# Designing an antibody Fv against an Imperialibacter PIN domain protein

A phenylalanine, the only aromatic residue of a largely helical site, is our landmark. It belongs to our target, a PIN domain-containing nucleotide-binding protein from an unclassified Imperialibacter.

Here is the target sequence: MKIIVDTNIVFSGILNSSGNIGRLLIHSKGILEFYSSEYLLVEIESHFPKLLKLTDLGSDELSELIATVTRDITFLSDSFCQNLL

And here is the antibody Fv we start from: VH: EVQLQESGPSLVKPSQTLSLTCSVTGDPVTSGKWSWIRKFPGNKLEYMGYIHSDGRTVYHPSLKSRISITRDTSKNQYYLQLNSVTTEDTATYYCARSERGYWGQGTSVTVSS VL: DIVLTQSPATLSVTPGDSVSLSCRASQSIDDALHWYQQKSHESPRLLIKYATERFSGIPSRFSGSGSGTDFTLSINSVETEDFGMYFCQQPGWLSITFGGGTKLEIK

In silico complex, binder last:
């Protein structure tokens, strides 16, 4: 099953990786196929300082968490996303 | 205590590939993120990229087309490859876990014909 | 990308002086800023994490302040071993940047 995820869903997973959304993003390989826009990467980057503060993690640990939450997400170009809609 | 040591050539010709090794003791190279950082003549620092605990890599956008960071977990080493070098790649190269305060001694690389 | 602008480029002082080094970010980075020292022929040395947290083993004469876009490294009563380069650095996920540096030199 293919699912499109946005910034709010991914940030919810980062801020609470043991919550329902976090577990879904992390543990659904082979069951769900996640897709998002490449702009999500820009959004995560621009909010990295805030995410450090909100998670109370070090930079190494937050980078690892982001990698874990996003590893099964396929990122699509904006023109490809616009053509699908 | 974590220790890092860079090794590789001190002279590379333009258009060649620069290959450096970081030898690590004290922690496995699979435990966090392991970085390459360089210092140019003129004392400017550039964070080149890192390899994550699961083997995924993150690269500085300006280097993305020609950089590769890899590792060998059995040797506890990680590597920098920088393709198509120019004289502008002349720098001192560091391997580091910079937020943990661990740096190699640095290795000076000159790109010259 | 976040640009870090350090000023002044060079700061000449006498041992015993107290000094402040500035780092300005091109956009708010909250408290996500680190300070490093690098002396000639040495690797960088981590001084301050997250704007204000002194790293283990760093003398109390070093302190950091600021948040958002304006950050300061203060050295109270400079010692002869403190001369060298000082860099600010913002930790990022995909883009991690250093400031241009401030040279602290003997007057």
């Amino acid at each position: 099953m293919k699912i499109i995820v946005d910034t709010n869903i991914v940030f919810s997973g980062i801020l609470n990786s043991s919550g329902n959304i976090g577990r879904l993003l992390i543990h659904s390989k082979g069951i769900l196929e996640f897709y998002s826009s490449e702009y999500l990467l820009v959004e995560i980057e621009s909010h990295f300082p805030k995410l450090l503060k909100l998670t109370d993690l070090g930079s190494d640990e937050l980078s690892e968490l982001i990698a874990t939450v996003t590893r099964d997400i396929t990122f699509l170009s904006d023109s490809f996303c616009q053509n699908l809609l | 205590e974590v220790q890092l040591q860079e090794s590789g050539p001190s002279l590379v010709k333009p258009s060649q590939t620069l290959s450096l090794t970081c030898s690590v003791t004290g922690d496995p190279v699979t435990s966090g993120k392991w970085s390459w950082i360089r210092k140019f003549p003129g004392n400017k620092l550039e964070y080149m990229g890192y390899i994550h605990s699961d083997g995924r890599t993150v690269y500085h956008p300006s280097l993305k087309s020609r950089i590769s960071i890899t590792r060998d977990t059995s040797k506890n080493q990680y590597y920098l490859q920088l393709n198509s070098v120019t004289t502008e790649d002349t720098a001192t190269y560091y391997c580091a876990r910079s937020e943990r305060g661990y740096w190699g001694q640095g290795t000076s690389v000159t790109v010259s014909s | 990308d976040i640009v870090l602008t350090q000023s002044p480029a060079t700061l000449s002082v006498t041992p015993g002086d107290s000094v402040s080094l500035s780092c300005r970010a091109s956009q708010s980075i909250d408290d996500a800023l680190h300070w490093y020292q690098q002396k000639s022929h040495e690797s960088p040395r981590l001084l301050i994490k997250y704007a204000t947290e002194r790293f283990s083993g760093i003398p109390s004469r070093f302190s950091g302040s600021g948040s958002g876009t304006d950050f300061t490294l203060s050295i109270n009563s400079v010692e002869t071993e403190d001369f060298g380069m000082y860099f600010c650095q913002q930790p990022g996920w995909l883009s991690i940047t250093f400031g241009g540096g401030t040279k602290l030199e003997i007057k």

That phenylalanine is F48. Target residues go without a prefix, while antibody residues carry HC or LC for the heavy or light chain, numbered sequentially along each. Every structure, and every verdict on binding, comes from computation rather than measurement. Each step is compared with the parent sequence, our best design up to that point.

Step 1. The predicted outcome of LC Y50→L is a complex of about the same stability. This CDR-L2 tyrosine hydrogen-bonds to the backbone of S59, whereas leucine only grazes L52. Meanwhile HC E99 gains a hydrogen bond to the backbone of D60, which may offset the loss. We keep the tyrosine.

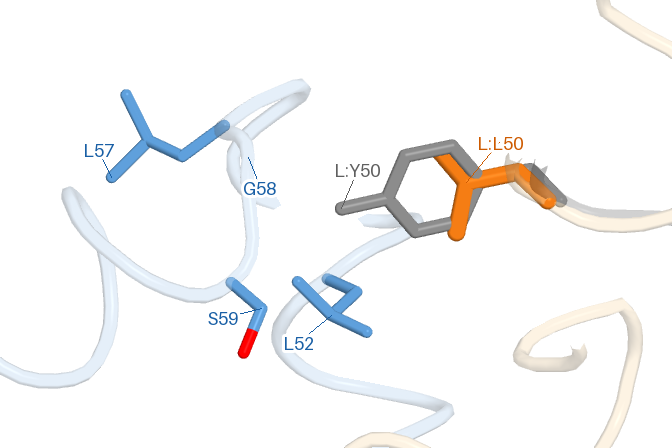
LC Y50→L is shown near L52 and S59, with the old side chain gray, the new one orange and target residues blue. Each close-up shows one of several predicted models, with close polar atoms joined by dashes; the discussion ignores those that don't recur across predictions.

Step 2. When LC W93→Y is applied, binding should strengthen. The CDR-L3 tryptophan lies against L41, I44, F48, S63 and I66, its backbone hydrogen-bonded to E45. Tyrosine retains all but I44. Elsewhere LC P91 settles against S59, although HC K33 loses its hydrogen bond to S59 and HC R97 its salt bridge with D60. Perhaps the smaller ring sits more easily on this mostly hydrophobic patch. We carry it forward.

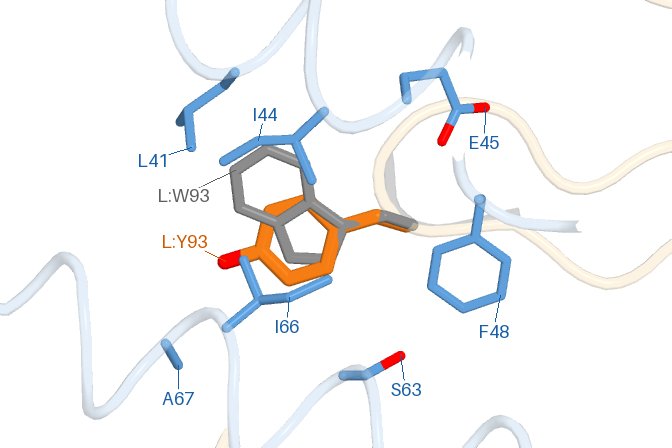
LC W93→Y is shown among L41, I44, F48, S63 and I66.

Step 3. With LC D30→Y + LC L94→I in place, predicted binding is about the same as for the parent sequence. In CDR-L1, tyrosine rests on P49 and K50, which aspartate only brushes. In CDR-L3, isoleucine keeps the backbone hydrogen bond to E45 but gives up leucine's packing against L41, V42 and E45. LC D31 gains a salt bridge with K53, and LC Y93 reaches I44. Gains and losses may cancel, and we adopt neither mutation.

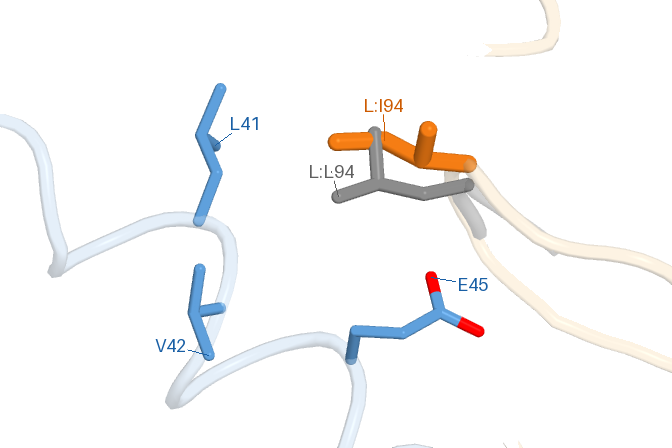
LC L94→I is shown beside L41, V42 and E45.

Step 4. The computed outcome of HC R56→Q + LC Y93→D is a greatly destabilized complex. In the parent sequence, the CDR-H2 arginine hydrogen-bonds to the backbone of A67 and leans on R71, while the tyrosine covers the F48 patch. The variant cannot be placed reliably, and this pair alone cannot tell us which mutation is responsible. We drop both.

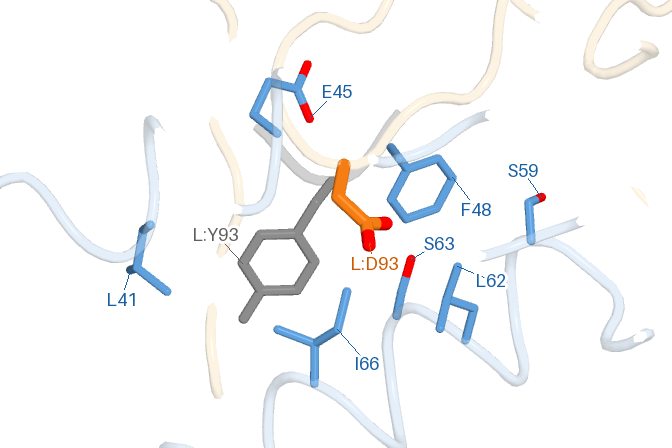
LC Y93→D is overlaid on the parent's pose near E45, F48, S63 and I66.

Step 5. When we make HC H52→L, the hold on the target should tighten. This CDR-H2 histidine touches S63, E64 and A67 and hydrogen-bonds to E64. Leucine simply packs against S63 and E64, and HC Y50 joins it at S63. HC R100 loses a salt bridge with D60, and LC L94 its packing on E45. Nonpolar packing along this helix may be worth more than the lost polar bonds. Leucine enters the parent sequence.

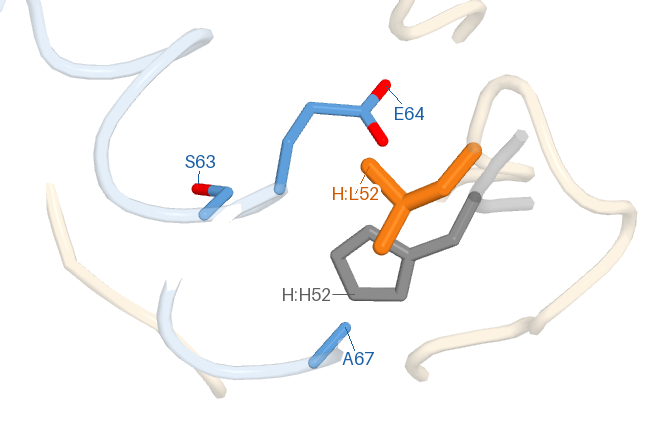
HC H52→L is shown against S63, E64 and A67.

Step 6. With HC Y50→V in place, modelled binding is far weaker. The CDR-H2 tyrosine rests against S63; with valine, no dependable arrangement of the complex emerges. A short, branched side chain may fail to reach the helix or to support neighbouring loops, but the one known contact hardly explains so large a drop. Tyrosine stays.

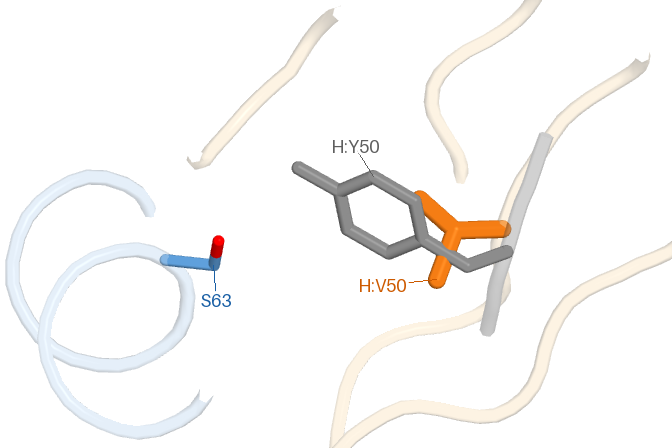
HC Y50→V is overlaid on the parent's pose beside S63.

Step 7. For LC G92→Q, the predicted outcome is a much less stable complex. This CDR-L3 glycine only skims E45, F48 and S63, and the variant's position on the target is uncertain. Plausibly there is no room for a side chain, or the loop needs glycine's backbone freedom. We retain glycine.

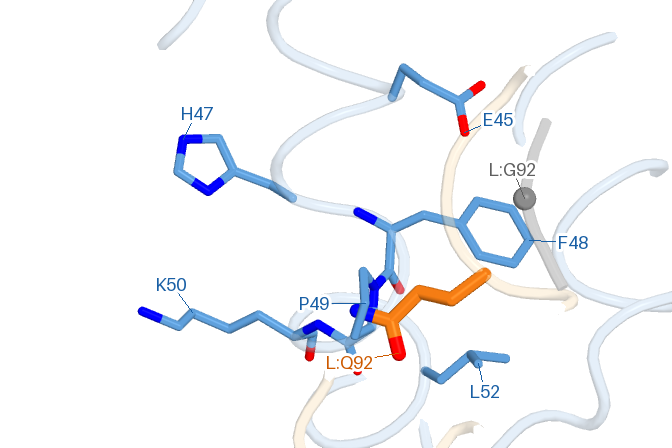
LC G92→Q is overlaid on the parent's pose near E45, F48 and P49.

Step 8. When HC L52→D is applied, binding should weaken. Aspartate still touches E64, but both this position and HC Y50 lose their packing against S63. A carboxylate is probably a poor neighbour for acidic E64, which fits leucine's advantage over polar histidine too. Leucine remains.

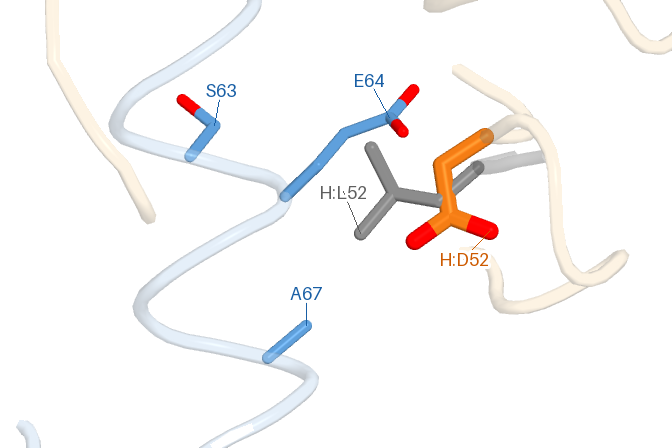
HC L52→D is shown with S63, E64 and A67.

Step 9. With HC E99→K in place, expected binding is weaker than for the parent sequence. This CDR-H3 glutamate hydrogen-bonds to S59 but sits near the like charge of D60. Lysine loses that bond, lies against D60 and forms a salt bridge with E61. On paper the charges match better, so the contacts do not fully explain the result. We keep glutamate.

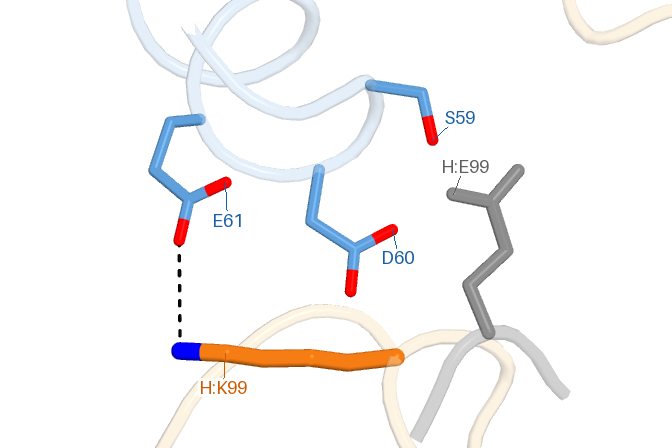
HC E99→K is shown beside S59, D60 and E61.

Step 10. The modelled outcome of HC S98→E + HC E99→R is a less stable complex. Arginine preserves the hydrogen bond to S59. However, the new glutamate, replacing a serine with no lasting target contact, brings negative charge near D60, and HC K33 loses its hydrogen bond to S63. Repulsion may contribute, though we cannot separate the mutations. Neither is kept.

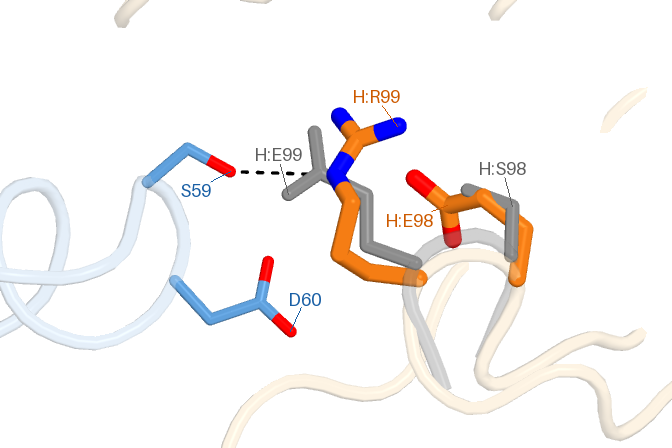
HC S98→E + HC E99→R is shown near S59 and D60.

Step 11. When LC Y93→D is applied alone, binding should weaken sharply. Tyrosine covers F48, S63 and I66, while the aspartate variant has no trustworthy placement. So this mutation suffices for a large loss even with HC R56 intact. The likely cause is trading a ring for a small, charged group on a hydrophobic surface near acidic E45. We stay with tyrosine.

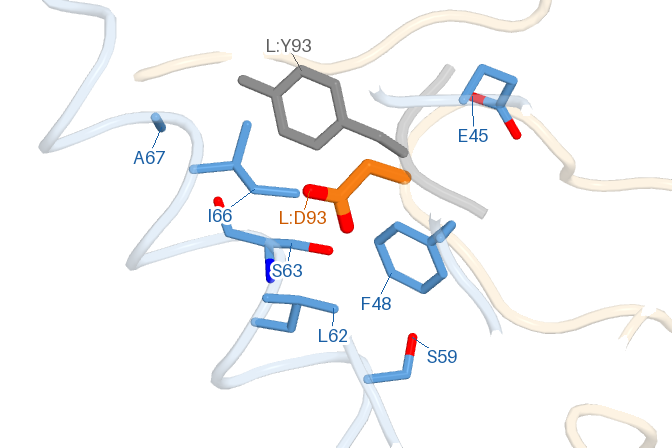
LC Y93→D is overlaid on the parent's pose among E45, F48, S63 and I66.

Step 12. With LC L94→I + LC S95→I in place, predicted binding is stronger. Both CDR-L3 positions keep their backbone hydrogen bonds to E45, and LC I95 packs against E45 as serine does. The leucine's contact with L41 disappears, while LC Y93 gains I44. The branched side chains may stiffen the loop in a useful shape, but the credit belongs to the pair. Both go forward.

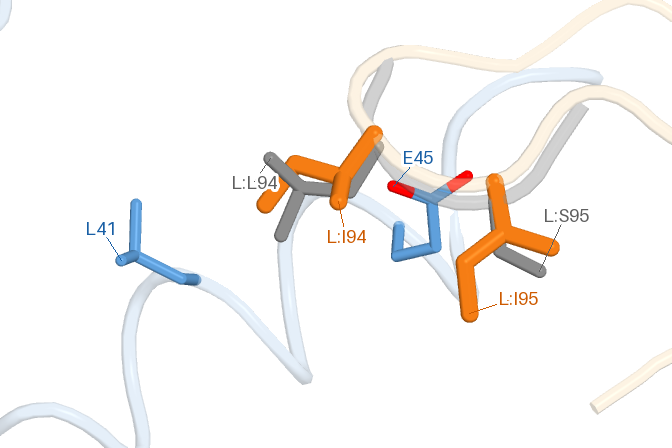
LC L94→I + LC S95→I is shown with L41 and E45.

Step 13. For HC R100→D, the computed outcome is a destabilized complex. The CDR-H3 arginine forms a salt bridge with E61; aspartate forfeits it and sits near D60. We appear to be exchanging attraction for repulsion along an acidic stretch, and arginine stays.

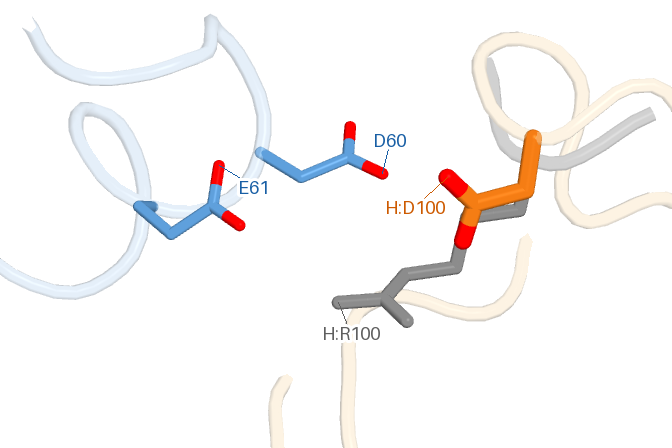
HC R100→D is shown next to D60 and E61.

Step 14. When we apply HC D54→S + LC Y93→F, binding should remain about the same. In CDR-H2, serine gives up aspartate's salt bridge with R71 and scarcely reaches E64. Phenylalanine keeps tyrosine's contacts and adds A67. The effects could be small or could cancel, and the parent sequence stands.

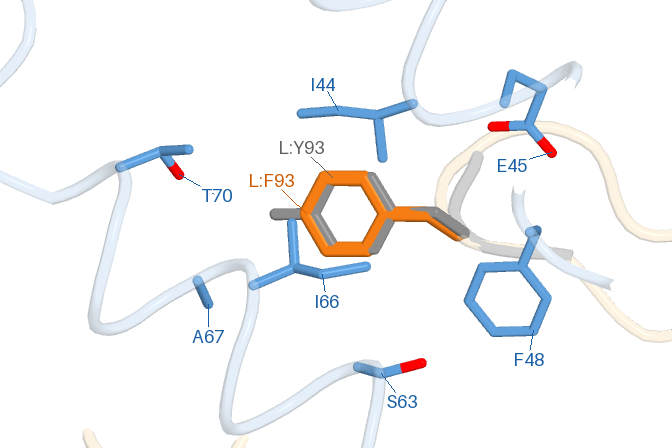
LC Y93→F is shown among I44, F48, S63, I66 and A67.

Step 15. With only LC Y93→F in place, predicted binding again roughly matches the parent sequence. The ring still covers I44, F48, S63 and I66, the backbone still bonds to E45, and both the ring and HC R56 gain packing against A67. The hydroxyl seems dispensable, and comparison with step 14 suggests the HC D54 salt bridge is too. We leave tyrosine in place.

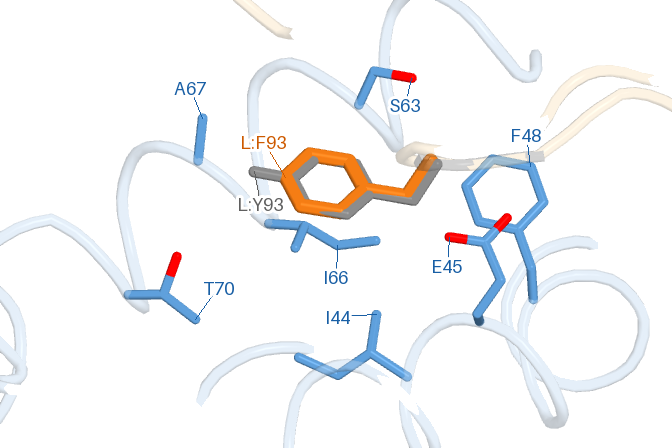
LC Y93→F is shown with I44, E45, F48, I66 and A67.

Our best design, then, comes from step 12 and carries HC H52→L + LC W93→Y + LC L94→I + LC S95→I. It is predicted to bind far better than the starting Fv, with a confidently modelled interface.

Here is its sequence: VH: EVQLQESGPSLVKPSQTLSLTCSVTGDPVTSGKWSWIRKFPGNKLEYMGYILSDGRTVYHPSLKSRISITRDTSKNQYYLQLNSVTTEDTATYYCARSERGYWGQGTSVTVSS VL: DIVLTQSPATLSVTPGDSVSLSCRASQSIDDALHWYQQKSHESPRLLIKYATERFSGIPSRFSGSGSGTDFTLSINSVETEDFGMYFCQQPGYIIITFGGGTKLEIK

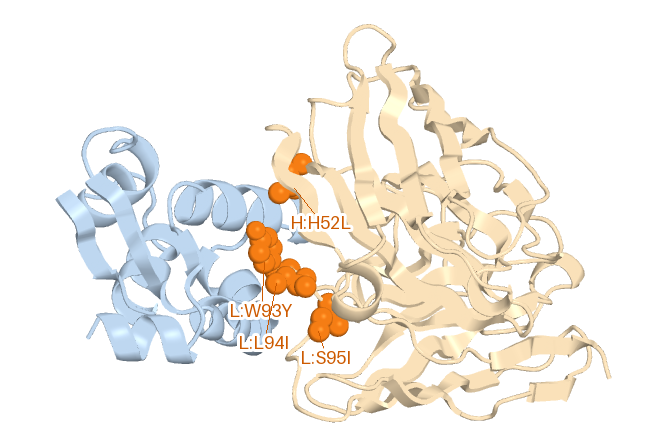
The whole final complex shows the target in pale blue, the antibody in pale orange and side chains that differ from the start as orange spheres.

So what does this target want? On the patch of I44, F48 and I66, the predictions favor a single aromatic ring, tyrosine or phenylalanine, at LC 93. Around it they favor glycine at LC 92 and the isoleucine pair at LC 94 and 95, with the loop's backbone holding E45. Along S63 and E64, they favor tyrosine at HC 50 and nonpolar leucine at HC 52. Acidic D60 and E61 are met by HC K33 and HC R100, yet HC 99 fares best as the glutamate that bonds to S59, so extra positive charge is no sure gain. The predictions advise against aspartate at LC 93, HC 52 or HC 100, against shrinking HC Y50, and against adding bulk at LC G92.